Recognition of a Streptomyces tetratricopeptide repeat protein by a helical minibinder

The target was a tetratricopeptide repeat protein from Streptomyces goshikiensis, or possibly one domain of it: MGLVTRWFVTWLWAAALLEGVLTDRLRVLGPEHPHTLATRLDVARWLTNAGEYGRATAELYALLPEQIDALGADHPSVEATRAALSRASTQNSAAPTPTDD

The starting binder had 93 residues: SDELEEILEKLKEKAELAIEAAEGVLEKYKDSDDEEEADELEEAFVEIFEGLVEAFADSYGRYDAEDRLVLADLIDETFSIFFDLFSDLAEKN

Structure prediction before any mutation:
């Protein structure tokens, strides 16, 4: 397995594990809990690393207003989500070269 | 339970050691001007993270949702740290 492919596989594995954590937190803590919202951000960040730009962008776009409503617009997580959304959406629209997927 | 508390403590230690090792590899990577050495360091970095993901997945998969939630903070926080470390590593790419 090439090094680039190995990174991609590992990033997807991390995202999959975090999706499991998210499922559990949604059920136990609920969708508005700060830890649930934090996990949603982390899943999307790892999906972006793994080249899943469309999924990541959609998740971050949905997450941002929910974070603002639950935590307030000045919460540090909101800024982190804006940065992640900018990064994922830029990659989603800019595909100028073959990706390393 | 006492078993989950012991697993949590063992995983915390493994995560701390993995982060320290990964940071050490990253420092060497940033200083490297030899392509073969840089490739070896990238491989070492990925191996450290893979080992950690495997340990987390193995432990997390052994328990049902309510019991294993005690591990969730550690996993989420540790992966957040590694996300930043991967970002630093990938900037050479």
């Amino acid at each position: 397995m090439g090094l680039v492919t190995r990174w991609f596989v590992t990033w997807l594995w991390a995202a999959a594990l975090l999706e499991g954590v998210l499922t559990d937190r949604l059920r136990v803590l609920g969708p508005e809990h700060p830890h649930t919202l934090a996990t949603r951000l982390d899943v999307a960040r790892w999906l972006t690393n793994a080249g899943e730009y469309g999924r990541a962008t959609a998740e971050l776009y949905a997450l941002l207003p929910e974070q603002i409503d639950a935590l307030g617009a000045d919460h540090p997580s909101v800024e982190a989500t804006r940065a992640a959304l900018s990064r994922a959406s830029t990659q989603n629209s800019a595909a100028p070269t073959p990706t390393d997927d | 339970s006492d078993e989950l508390e012991e697993i949590l403590e063992k995983l915390k230690e493994k995560a701390e050691l993995a982060i320290e090792a990964a940071e050490g590899v990253l420092e060497k990577y940033k200083d490297s001007d030899d392509e073969e050495e840089a490739d070896e360091l990238e491989e070492a970095f990925v191996e450290i993270f893979e080992g950690l993901v495997e340990a987390f997945a193995d432990s997390y998969g052994r328990y049902d949702a309510e019991d294993r939630l005690v591990l969730a903070d550690l996993i989420d926080e540790t992966f957040s740290i590694f996300f930043d470390l991967f970002s630093d590593l990938a900037e050479k790419n």

The site was a helical surface on which target tryptophans W7, W11, W13 and W46 and aliphatic residues L17, L18 and V21 lay among the charges of R6, D24, R25, D42 and R45. The binder met it with helices 2 and 3. All structures and outcomes described here were computed, and none was confirmed by experiment. Each step edited the incumbent, the best design so far, and its edits were kept only if the variant proved superior by the score.

The first step changed the binder from E to D at position 43, Y to L at 60 and L to M at 69, and was predicted to be neutral. D43 preserved the salt bridge to target R6. L60 kept target L17 but lost V21 and D24, while M69 extended to target L29, so losses and gains may have cancelled.

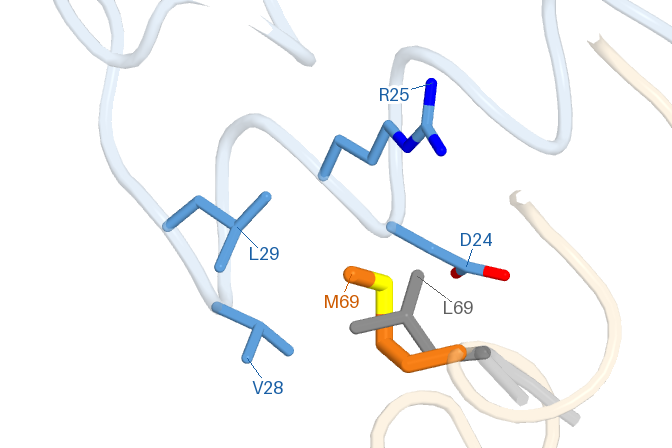
L to M at position 69, with the old side chain gray, the new one orange and target D24, R25, V28 and L29 blue. The close-ups each come from a single predicted structure, whose polar contacts are dashed; some don't hold up in repeat predictions, and the text doesn't count them.

With V to S at position 53, L to F at 89 and A to F at 90, the design scored level with the incumbent. The smaller S53 still rested on target W13. Near the end of helix 3, position 89 let go of target W7 while F90 found target W11, trading one tryptophan contact for another.

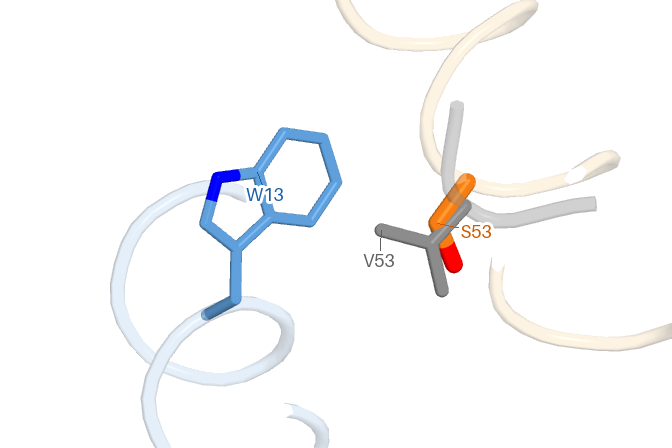
V to S at position 53, beside target W13.

The third step combined F to V at position 49, E to R at 50, Y to S at 60 and L to K at 69. Predicted affinity was far lower. The binder shifted, and all the edited side chains lost most or all of their contacts. Removing aromatic rings and replacing a partner of target R6 with a like charge were both plausible causes.

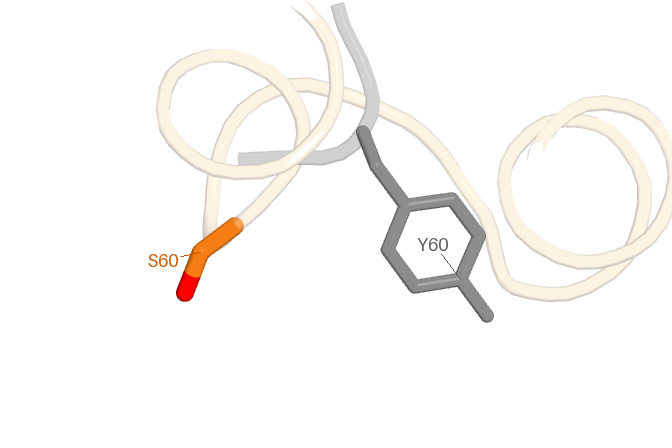
Y to S at position 60, with the old binder superimposed on the new pose.

Editing V to M at position 46 and Y to F at 60 was predicted to improve binding, and this variant became the incumbent. On helix 2, M46 kept target W7 and exchanged R6 for T10. F60 gave up the tyrosine's hydrogen bond to target D24 and lay against L17, G20 and V21. Glycine leaves room on a helix surface, which may have suited a flat, nonpolar ring, although neither edit was tested alone.

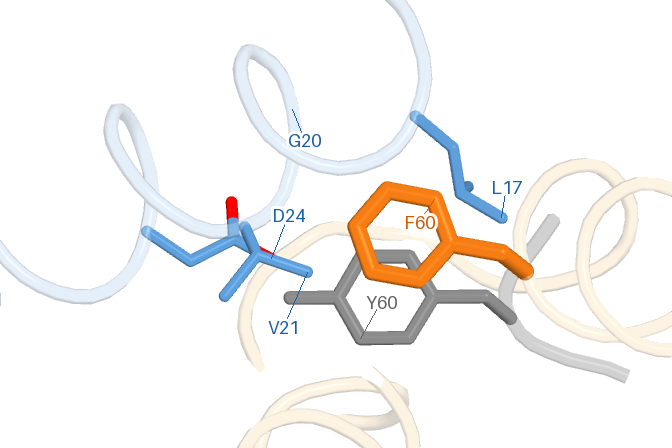
Y to F at position 60, with target L17, G20, V21 and D24.

F to Y at position 60, paired with F to I at 83, scored below the incumbent. The hydrogen bond to target D24 returned, but the contact with G20 disappeared. On helix 3, I83 held target R45 and W46 without reaching N49. Either loss of packing could have contributed.

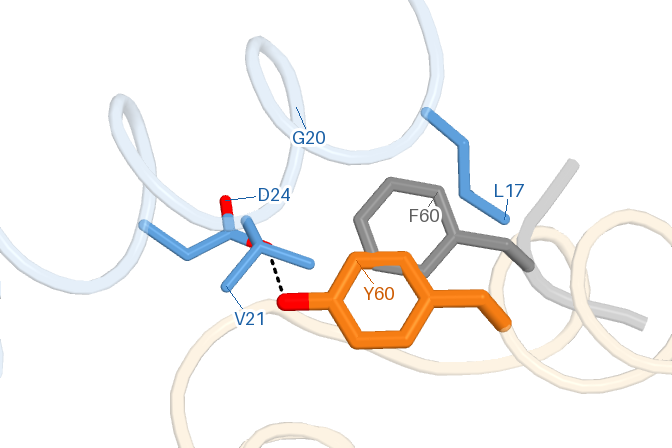
F to Y at position 60, with target L17, G20, V21 and D24.

The sixth step, E to S at position 50, V to A at 53, F to V at 60 and F to Y at 79, was predicted to be deleterious. S50 lost the salt bridge to target R6, and V60 reached only target L17. A53 and Y79 kept their predecessors' partners, which suggested that the cost lay in shortening residues 50 and 60.

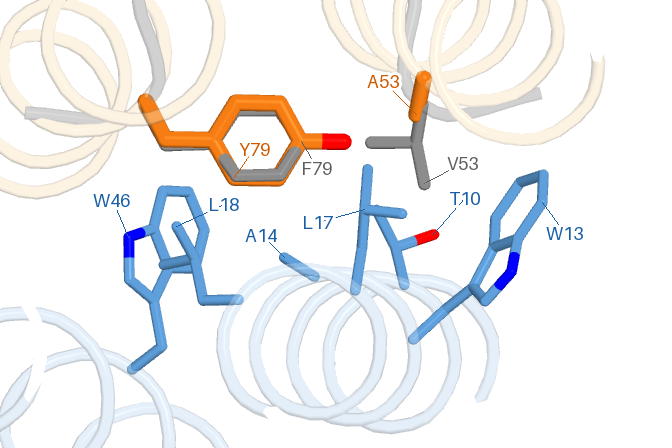
F to Y at position 79 and V to A at 53, with target W13, A14, L17, L18 and W46.

Next came M to L at position 46, D to T at 76 and F to Q at 86. Predicted affinity was higher, and all three edits were carried forward. Binder D76 had formed a salt bridge with target R25 but also sat close to target D42, so the uncharged, lightly touching threonine may have relieved a repulsion. Q86 added a contact with target W7 and a hydrogen bond to W11, and L46 added target R6. The share of each edit remained unknown.

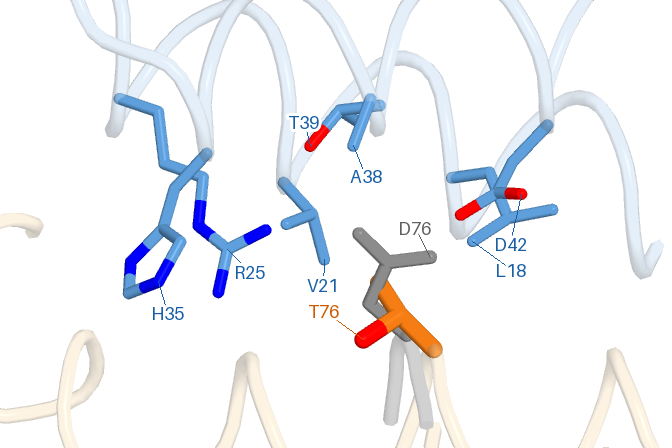
D to T at position 76, with target L18, V21, R25, T39 and D42.

A variant bearing E to D at position 47, V to L at 53 and F to I at 83 scored far below the new incumbent. I83 again lost target N49, and binder E43 parted from target L3 and R6. Yet D47 paired with that arginine, and L53 spread onto target A14 and L17, so the contacts did not explain the size of the drop.

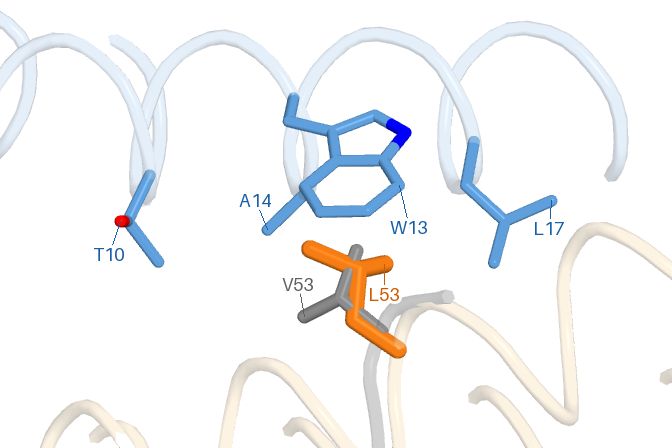
V to L at position 53, with target T10, W13, A14 and L17.

F to R at position 60 with Q to M at 86 was predicted to impair binding. The charged R60 made no lasting contact, presumably being ill suited to the nonpolar patch that the ring had covered. M86 retained only target W46, forfeiting W7 and the hydrogen bond to W11.

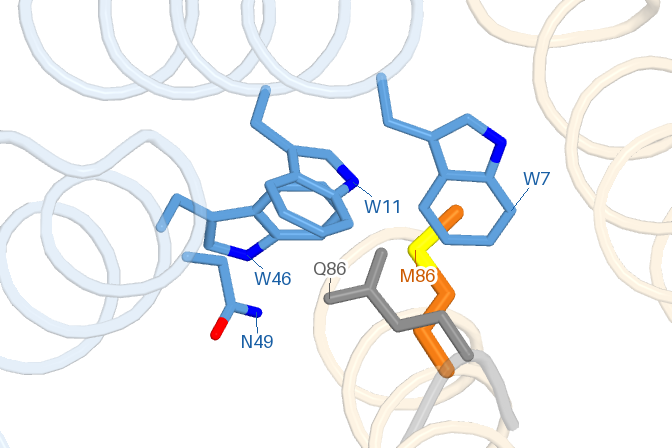
Q to M at position 86, with target W7, W11, W46 and N49.

The tenth step, F to Y at position 60 and T to E at 76, was inferior by the score. Y60 formed a hydrogen bond with target D24, and E76 gained one with target T39 as well as a salt bridge to R25. The cost of desolvating these groups, and of returning an acid near target D42, may have outweighed the new bonds.

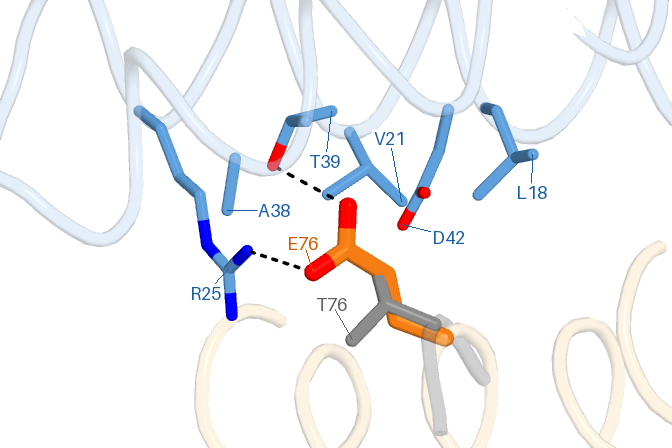
T to E at position 76, with target L18, R25, T39 and D42.

Edits of E to R at position 47, F to L at 60, S to A at 80 and F to L at 83 lowered predicted affinity. Positions 47 and 80 had little or no contact before or after. Each leucine covered less than the ring it replaced, L60 losing target G20 and V21 and L83 losing target N49, which made these the likelier causes.

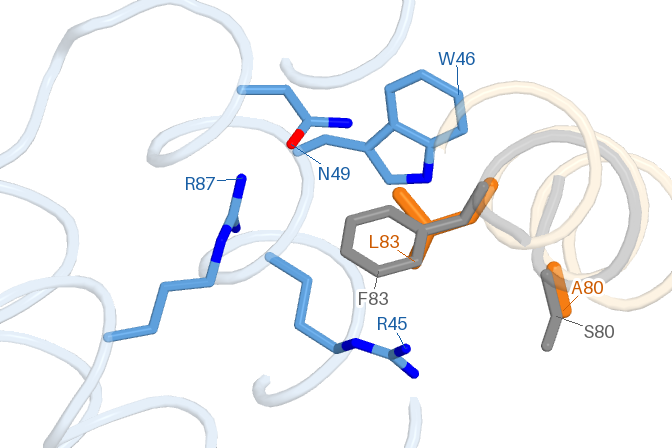
F to L at position 83 and S to A at 80, with target R45, W46, N49 and R87.

E to D at position 54, Q to R at 86 and L to I at 89 were together predicted to be strongly deleterious. D54 stayed on target W13. R86, however, lost target W46 and the hydrogen bond to W11, and I89 withdrew from target W7. The end of helix 3 apparently fitted the tryptophans less well.

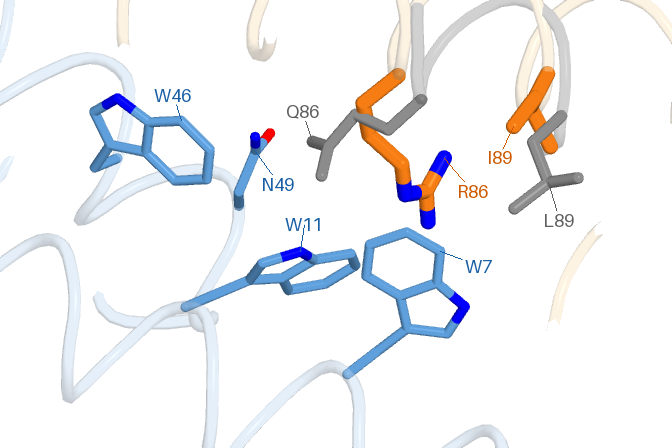
Q to R at position 86 and L to I at 89, with target W7, W11, W46 and N49.

The thirteenth step introduced E to D at position 50, E to Q at 54, F to N at 56 and Q to R at 86, and scored far below the incumbent. The binder moved on the site, and positions 43 and 50 lost their salt bridges to target R6. Q54 left target W13, although N56 settled against L17. R86 showed the same losses as before, adding to the suspicion that arginine fitted poorly there.

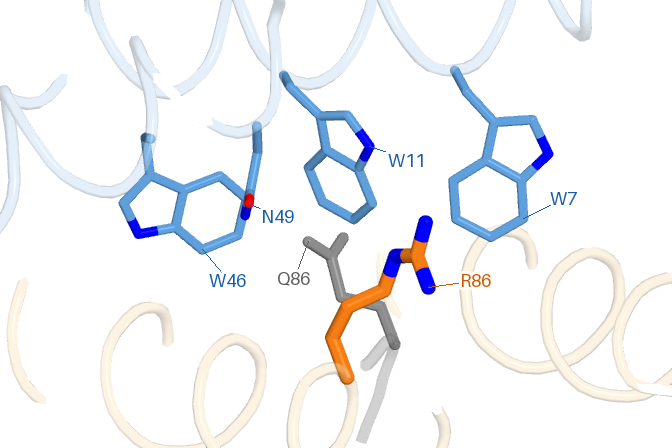
Q to R at position 86, with target W7, W11, W46 and N49.

With E to P at position 42, T to D at 76 and F to D at 83, predicted affinity was lower. P42 lost target L3 and the hydrogen bond to W7. The aspartates formed salt bridges with target R25 and R45, but D76 again lay near target D42, and D83 put a charge where a ring had met target W46. Any of these changes could have been responsible.

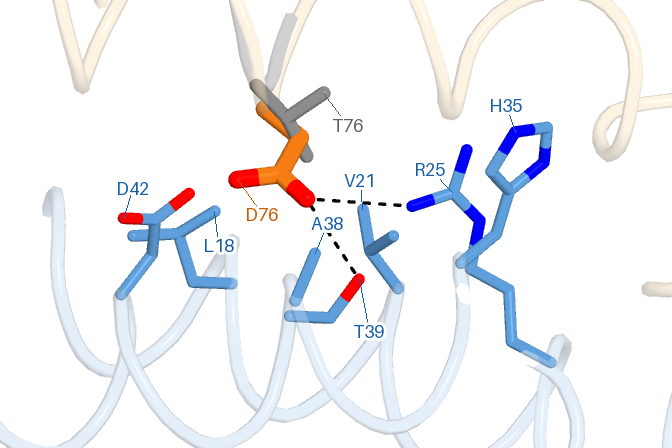
T to D at position 76, with target L18, R25, T39 and D42.

E to A at position 43, E to H at 50 and F to Y at 83 left the score about unchanged. Both former glutamates lost their salt bridges to target R6, but binder E47 formed one, perhaps in compensation. H50 lay against target R6, T10 and W13, with a hydrogen bond to T10. Y83 kept a ring on target R45 and W46, exchanging N49 for a hydrogen bond to R87.

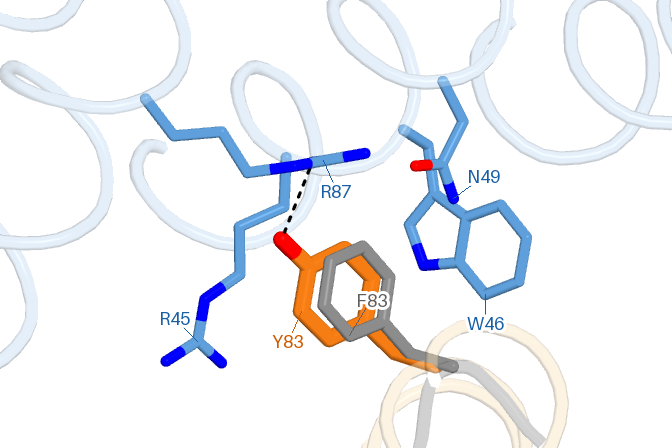
F to Y at position 83, with target R45, W46, N49 and R87.

The combination of E to Q at position 50, E to L at 66, F to R at 82 and L to I at 89 was far inferior by the score. Q50 reduced the salt bridge with target R6 to a hydrogen bond. Positions 66 and 82 were marginal to the interface, and I89 kept target W7 this time, so the contacts accounted poorly for so large an effect.

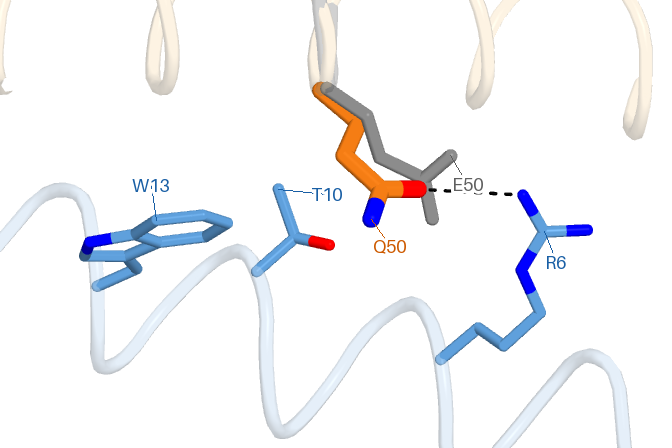
E to Q at position 50, with target R6, T10 and W13.

The seventeenth step edited helix 3 with A to L at position 65, D to P at 73, F to L at 79 and A to N at 90. It was predicted to be beneficial and was retained. L65 added target V28 to its contact with D24, whereas P73 lost the salt bridge to target R25, L79 kept only target L18, and N90 merely grazed target W7 and W11. Elsewhere, binder F49 gained those tryptophans and binder F56 gained target L17. The benefit may have come from this wider repacking, but no single edit could be credited.

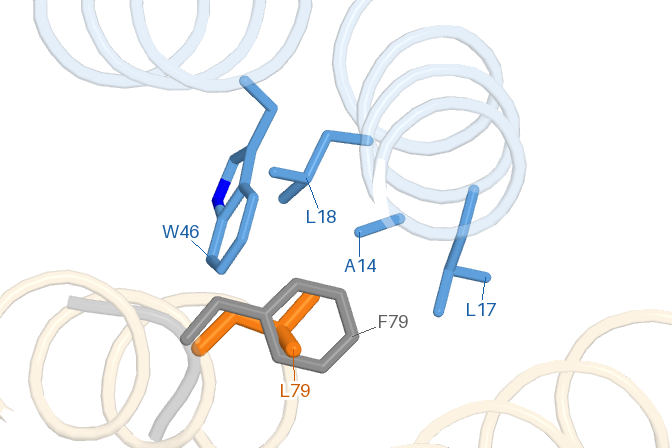
F to L at position 79, with target A14, L17, L18 and W46.

That variant, carrying L46, F60, L65, P73, T76, L79, Q86 and N90, was the best overall and scored far above the start, with a confidently predicted interface: SDELEEILEKLKEKAELAIEAAEGVLEKYKDSDDEEEADELEEAFLEIFEGLVEAFADSFGRYDLEDRLVLAPLITETLSIFFDLQSDLNEKN

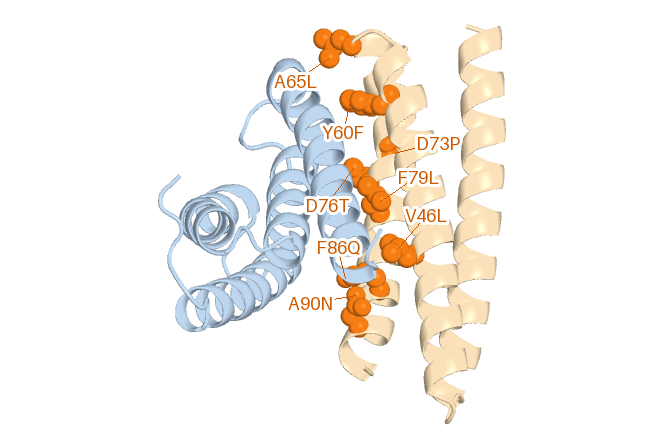
The final complex, with the target pale blue, the binder pale orange and side chains that differ from the start as orange spheres.

For this target, the predictions favored a largely nonpolar binder face with selected polar partners. On helix 2, this meant hydrophobic residues at 46, 49 and 53 against the target's tryptophans, phenylalanine at 60 over target L17, G20 and V21, and an acid within reach of target R6. On helix 3, it meant aliphatic residues at 65, 69, 75 and 79, a small uncharged residue at 76, an aromatic ring at 83 against target R45 and W46, glutamine at 86 bonded to target W11, and leucine at 89 on target W7. Binder R68 and D84 supplied salt bridges to target D24 and R45.

The predictions disfavored variants that replaced F60 or Q86, removed the ring at 83, or placed an acid at 76 near target D42, even when they gained salt bridges or hydrogen bonds. Because every step combined several edits, these preferences remained inferences about individual positions.